Biochemist: A methionine sits in a loop at this site on our target, the protein-glutamate methylesterase from unclassified Candidatus Epulonipiscium.

The target sequence is MIDKSGDKFKYIVVIGVSTGGPQALRELFSTLPKDLPLTYVVAQHMPEGYTASMAQRLDGISALTIKEPLDGAILRQGEVYISPGGHQCQITNPILPTLKITTQAYYKGYRPSVNLLFSSLAKLNLNSIGIVLTGMGRDGLDGVRDLKQTNKSTIIIQDINSSVVFGMPKAIYEAKLYDYVIGIKEMSNLIKKLVR

The starting minibinder, 77 residues long, is MSEEKKLDIQIQELVAIAAVGIKDLLLDPDKPIIVELKKNEDGSFTAKGYYEDDPNSSVILRLKGDKIEIVEIKKNE

The two are predicted to dock like this:
């Protein structure tokens, strides 16, 4: 499907985040322009019932369209899909990237899981940007490893100084599976440089 | 969006993140989580998340203005 601008996305951006996420996501999405050749899927660790209002708040401060998607949503340029709390969210179909949203089992205690989202994108072998932001624990490490193995991904992690909790990005940092370490306030400028 | 609605959403986010925080800290199965919410005298809100069967490990977060900050992370071994 071609949007009103006639542009298509060139990269799928997947974002993993936990503790400190709402403020990190506000900082990121308040500064990203709508005309980048990107589509975004976010796994914010969040219980069921809380992600719709978070998506609404983000949508109100962003040039992008930010929504909590339904199962089967087709990814579109300039849109941000917030994985519904209590659900797993995965990307399928390498020709027409589509969200699969299920209530399948927790992955290592998480639903949504950053690992399942990132690994699902890796299986499609598409141009990808993986971003791991502030959070406790290590969810995302396996998914980032899968993305790096495609040789079609760029991995960005939030730096310690801007993180509320430098846990999830720290796991990536220690595994040396990142391409960039950057503060949250500088991240939109990096993304613009990578994709323009 | 009204200021009252914006604050309600921020409080919901605080509660949700406190619940996620204790789950991230302990990596336990899907057990009942308690979140205790308190309005402080300065107008900020504090949320303490812990598992019902393990109250000595907790995550305490504070909403002040539009920011969530960590007050305490306690892991009892």
């Amino acid at each position: 499907m071609i949007d009103k601008s006639g542009d298509k996305f060139k990269y799928i951006v997947v974002i993993g985040v936990s503790t400190g996420g709402p403020q990190a996501l506000r900082e990121l999405f308040s500064t990203l322009p709508k005309d980048l050749p990107l589509t975004y899927v976010v796994a914010q660790h969040m219980p069921e019932g809380y992600t719709a209002s978070m998506a609404q708040r983000l949508d109100g401060i962003s040039a992008l369209t930010i929504k909590e998607p339904l199962d089967g949503a087709i990814l579109r340029q300039g849109e941000v899909y917030i994985s519904p709390g209590g659900h797993q969210c995965q990307i399928t179909n390498p020709i027409l990237p589509t969200l699969k949203i299920t209530t399948q089992a927790y992955y290592k205690g998480y639903r949504p899981s950053v690992n399942l989202l990132f690994s699902s994108l890796a299986k499609l072998n598409l141009n990808s940007i993986g971003i791991v932001l502030t959070g406790m624990g290590r969810d995302g490490l396996d998914g980032v490893r899968d993305l790096k193995q495609t040789n079609k991904s760029t991995i960005i992690i939030q730096d310690i100084n801007s993180s509320v909790v430098f846990g999830m990005p720290k796991a990536i940092y220690e595994a040396k599976l990142y391409d960039y370490v950057i503060g949250i306030k500088e991240m939109s400028n990096l993304i613009k440089k990578l994709v323009r | 969006m009204s200021e009252e609605k914006k604050l309600d959403i921020q409080i919901q986010e605080l509660v949700a993140i406190a619940a996620v925080g204790i789950k991230d800290l302990l990596l336990d199965p899907d057990k009942p989580i308690i979140v205790e919410l308190k309005k402080n005298e300065d107008g900020s809100f504090t949320a303490k998340g812990y598992y019902e069967d393990d109250p000595n490990s907790s995550v305490i977060l504070r909403l002040k203005g539009d920011k969530i900050e960590i007050v305490e992370i306690k892991k009892n071994e």

How does the binder meet that methionine and its surroundings?

Structural biologist: All the structures and binding changes here are computed, not measured. The methionine, target M136, touches binder D24, V59 and I73. The binder's first helix lies along target T19, P22, M46, P47 and Y50, with its E13 forming salt bridges to target R26 and R57. Its fourth strand reaches target Q23 and V164. This design is our first reference.

Biochemist: What does A16L do in the binder's first helix?

Structural biologist: Predicted binding is reduced. Alanine nestles against target M46, P47 and Y50, whereas the leucine mutant cannot be placed reliably. The extra bulk may fit poorly in this background.

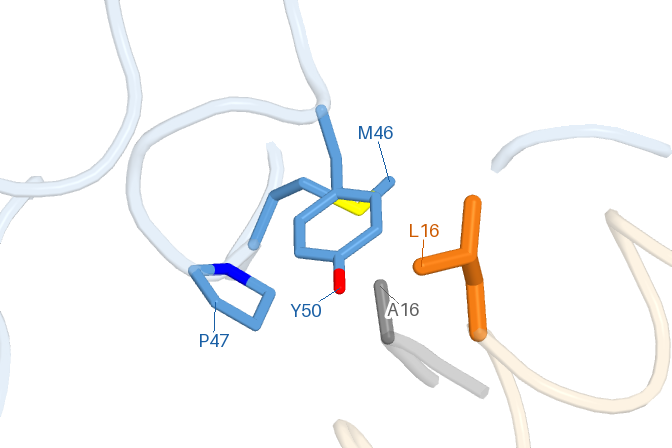
A16L beside target M46, P47 and Y50, with the old side chain gray, the new one orange and target residues blue. Each close-up shows one of several predicted models, with close polar atoms joined by dashes; only those that persist from model to model count as bonds in the text.

Biochemist: And A16M?

Structural biologist: Predicted binding is essentially unchanged. The pose shifts, and methionine meets target P22 instead. Contacts gained along the helix may offset those lost toward the binder's N-terminus. The reference keeps alanine.

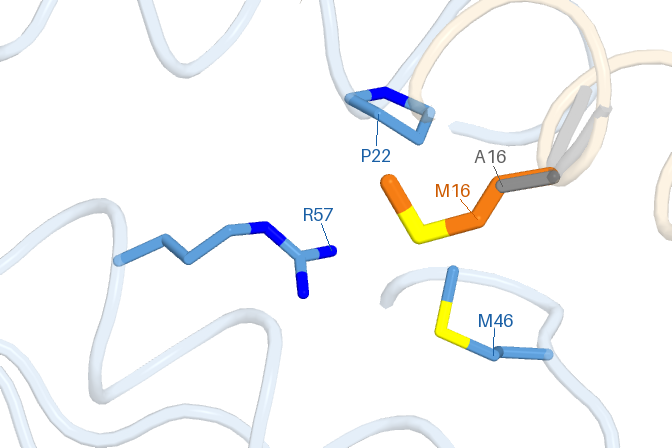
A16M with target P22, M46 and R57, the old binder overlaid on the new pose.

Biochemist: What about G21A, further along that helix?

Structural biologist: The modelled interface improves, making this the reference. Both residues only graze target T19 and M136, so contacts don't explain the gain. Alanine may steady the helix better than flexible glycine.

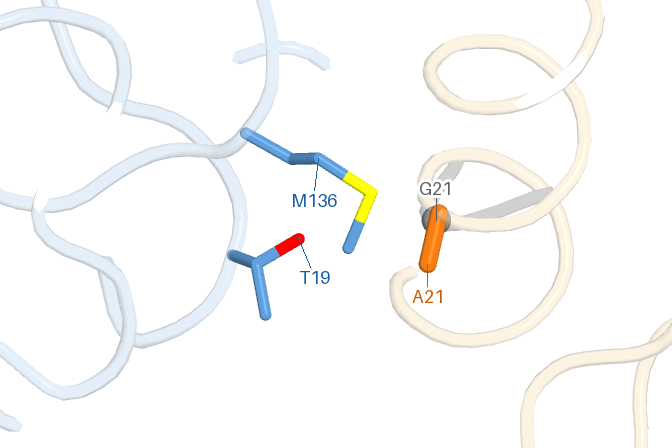
G21A near target T19 and M136.

Biochemist: Suppose K23E reverses a charge on the same helix?

Structural biologist: That is a predicted loss. Lysine hydrogen-bonds to the backbone of target G109, while glutamate finds no lasting partner, perhaps because it cannot donate that bond.

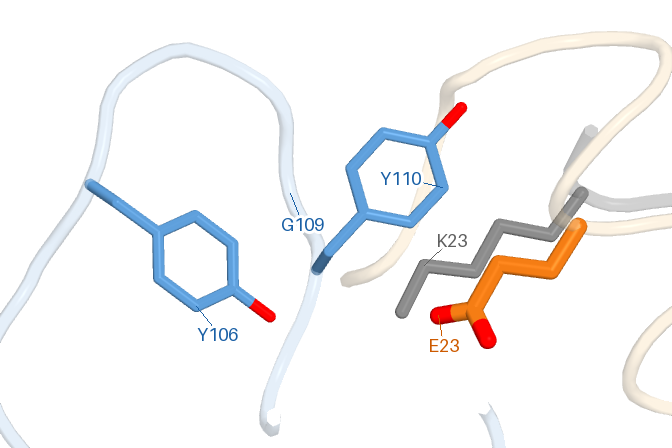
K23E with target Y106, G109 and Y110.

Biochemist: How does Q10K fare, earlier in the helix?

Structural biologist: It is predicted to be harmful. Glutamine rests against target R57, but lysine makes no consistent contact. Repulsion between the positive charges is a plausible cause.

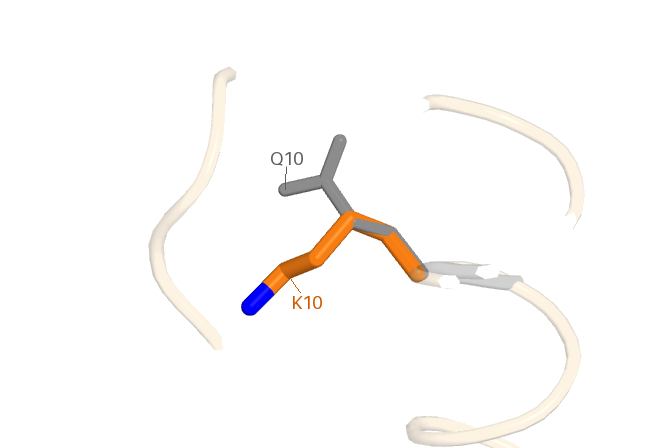
Q10K, the old binder overlaid on the new pose, with no target residue close enough to draw.

Biochemist: What happens with M1Q, in the binder's N-terminal loop?

Structural biologist: The modelled interface deteriorates sharply. Methionine touches target Q56, and with glutamine there the binder has no dependable placement.

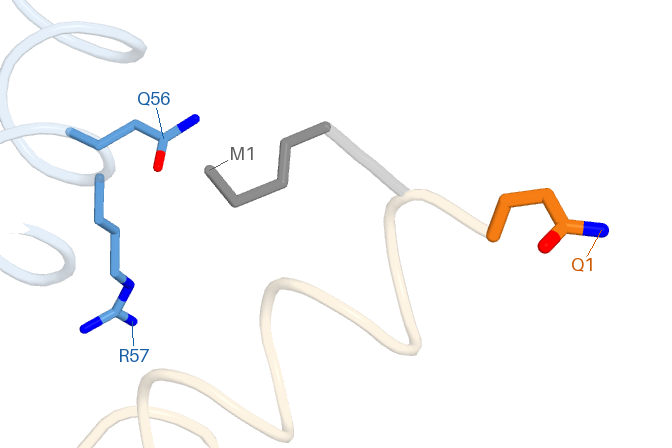
M1Q overlaid on the reference pose, with target Q56 and R57.

Biochemist: And histidine there, M1H?

Structural biologist: Another large predicted loss, again with an uncertain pose. The contact with target Q56 hardly explains either result, since the A16M mutant loses it without penalty.

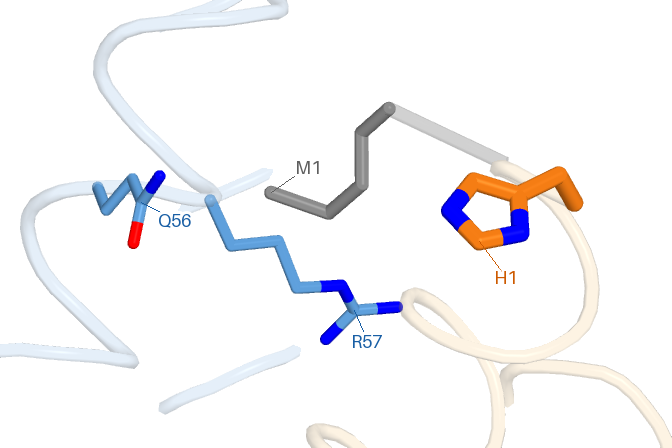
M1H overlaid on the reference pose, with target Q56 and R57.

Biochemist: What if helix substitution E13I comes with I68H in the fourth strand?

Structural biologist: Together they are predicted to destabilize the complex greatly. In a different pose, isoleucine lacks the salt bridges to target R26 and R57, and binder position 68 trades its backbone hydrogen bond to target Q23 for contact with M136. Losing the charge pairing probably matters, but neither substitution is isolated.

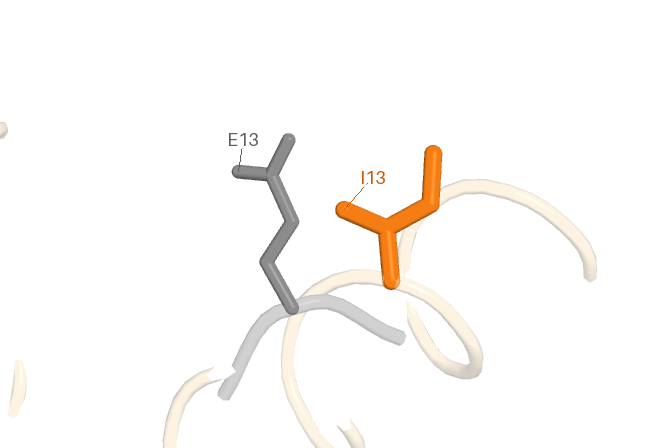
E13I, the old binder overlaid on the new pose, with no target residue close enough to draw.

Biochemist: What does D24A do, late in the helix?

Structural biologist: Predicted binding is greatly reduced. Aspartate hydrogen-bonds to target S18 and Y110 and leans on M136. Alanine's side chain cannot make such bonds, which may be why no convincing pose emerges.

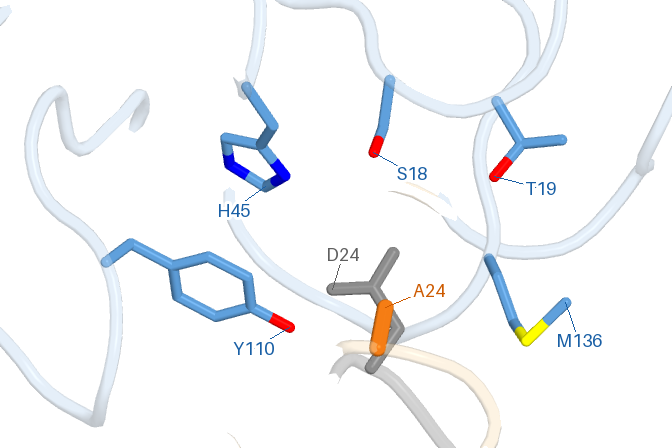
D24A overlaid on the reference pose, with target S18, T19, H45, Y110 and M136.

Biochemist: Back at binder position 10, what about Q10D?

Structural biologist: It is predicted to be harmless, though it isn't carried forward. The pose shifts, and aspartate only brushes target S53. Contact with target R57 therefore looks dispensable here, suggesting that lysine's problem is its charge.

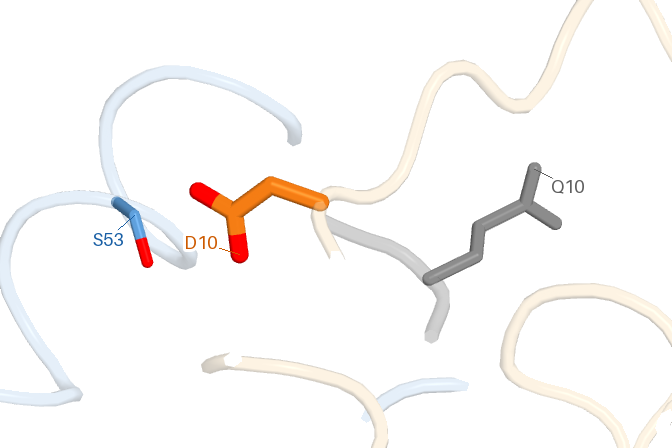
Q10D with target S53, the old binder overlaid on the new pose.

Biochemist: And I17K, in the middle of the helix?

Structural biologist: The predicted loss is large. Isoleucine sits among target T19, P22 and M46, while the mutant has no trustworthy placement. A long, charged side chain is probably hard to bury there.

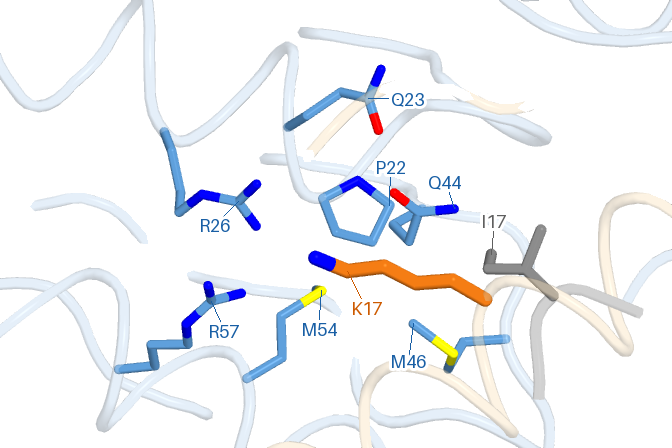
I17K overlaid on the reference pose, with target residues including P22, R26, M46 and R57.

Biochemist: How about V20R in the helix, with E69R in the fourth strand?

Structural biologist: The modelled interface deteriorates. Valine fits against target H45, M46 and P47, whereas its replacement meets T19, G20 and V164 in a different pose. Binder position 69 loses a faint contact with target V164. Arginine may be too large for valine's place, but either substitution could be responsible.

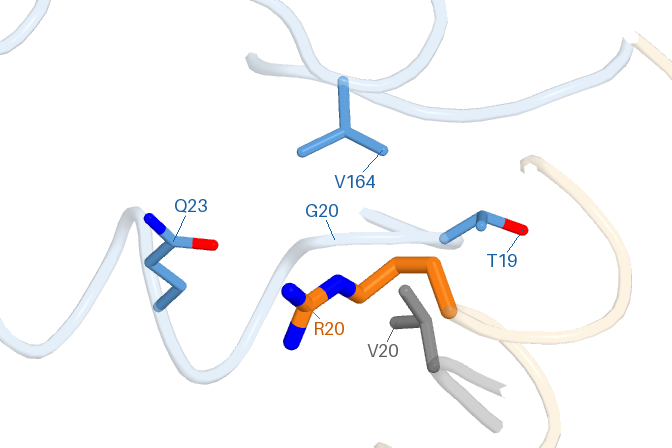
V20R with target T19, G20, Q23 and V164, the old binder overlaid on the new pose.

Biochemist: What about A16L together with I70L in the fourth strand?

Structural biologist: Predicted binding is improved, and both enter the reference. Binder L16 contacts target M46 and Y50, where alanine touches P47 and Y50. Binder L70 keeps target V165 but releases V164, and binder D24 and L61 gain contacts with target H45 and T19, respectively. The earlier A16L mutant lacks both G21A and I70L, so context seems to matter, and neither leucine earns the credit alone.

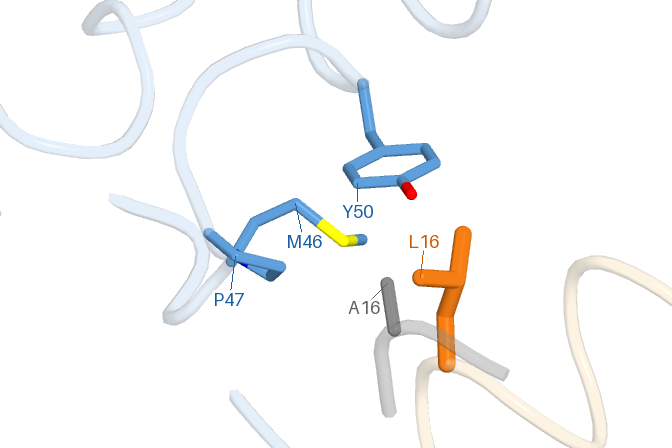
A16L with target M46, P47 and Y50.

Biochemist: What follows from L70D at that strand position?

Structural biologist: It is predicted to be very harmful. Leucine makes a nonpolar contact with target V165, and the aspartate mutant cannot be positioned with confidence. Stripping water from a carboxylate beside valine is probably costly.

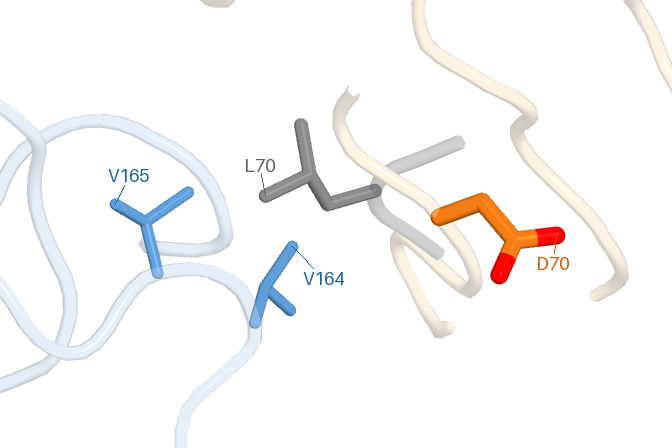
L70D overlaid on the reference pose, with target V164 and V165.

Biochemist: And helix substitution L25V with strand substitution E69Q?

Structural biologist: The pair gives a predicted loss. Valine retains leucine's contact with target M136, while glutamine loses the glancing contact with V164. Further away, binder E13 loses its salt bridge to target R57. The two substitutions' effects cannot be separated.

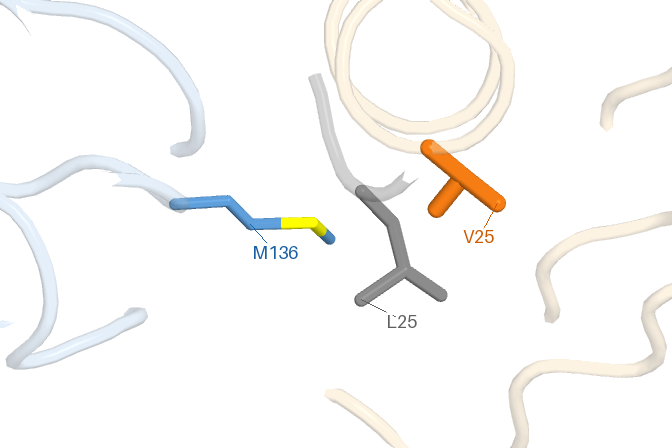
L25V beside target M136.

Biochemist: What does D24T do in the helix?

Structural biologist: Predicted binding stays about level, and the reference keeps aspartate. Threonine exchanges hydrogen bonds to target S18 and H45 for one to T19, while still touching H45. Compared with alanine in the earlier background, this suggests that hydrogen bonding matters more than charge.

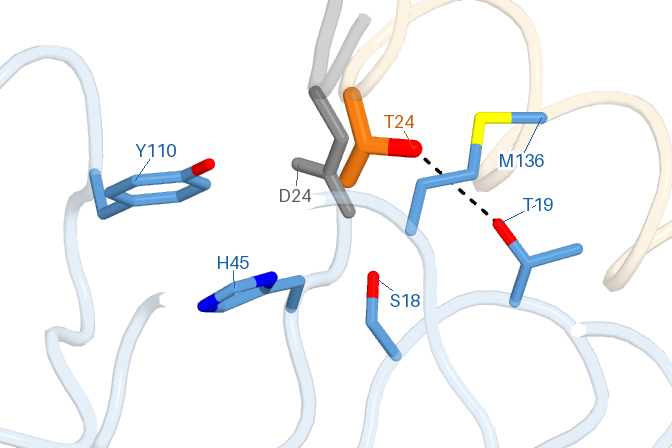
D24T with target S18, T19, H45, Y110 and M136.

Biochemist: And I17S, back in mid-helix?

Structural biologist: It is predicted to stabilize the complex, and the mutant becomes the reference. Isoleucine's contacts with target T19 and P22 give way to a hydrogen bond to the backbone of target G20, while binder L16 picks up P22. A small polar group may satisfy this loop where lysine cannot fit.

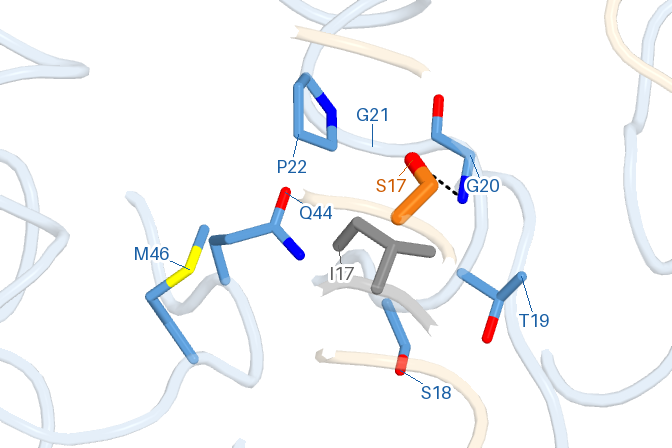
I17S with target residues including T19, G20, P22 and M46.

Biochemist: Which design comes out best overall?

Structural biologist: The one carrying A16L, I17S, G21A and I70L. Its predicted binding is greatly improved over the start, and its interface is modelled with confidence.

Its sequence is MSEEKKLDIQIQELVLSAAVAIKDLLLDPDKPIIVELKKNEDGSFTAKGYYEDDPNSSVILRLKGDKIELVEIKKNE

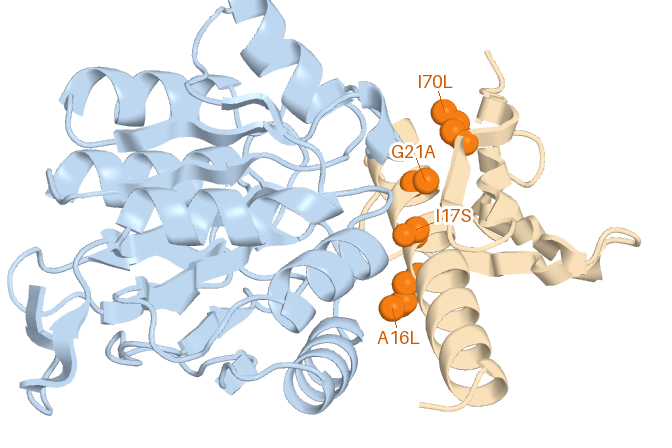
The final complex, target pale blue and binder pale orange, with side chains that differ from the start as orange spheres.

Biochemist: So what does this target want from a binder?

Structural biologist: The predictions favor a helix mixing polar anchors with nonpolar contacts. Binder E13 pairs with target R26, a small serine at binder position 17 bonds to the target G20 backbone, and a hydrogen-bonding aspartate or threonine at binder position 24 engages the region around target S18, T19 and H45. Between them, binder L16 covers target P22 and Y50, though it is favored only in combination. Binder V20 meets target H45 and M46, and binder A21 sits against target T19.

On the fourth strand, the favored design is hydrophobic, with I68, L70 and I73 against target V164, V165 and M136, respectively. The predictions also favor keeping binder M1, for unclear reasons, and K23 over glutamate. They argue against lysine at binder positions 10 and 17, alanine at 24 and aspartate at 70, and, less certainly because those substitutions come paired with others, isoleucine at 13 and arginine at 20.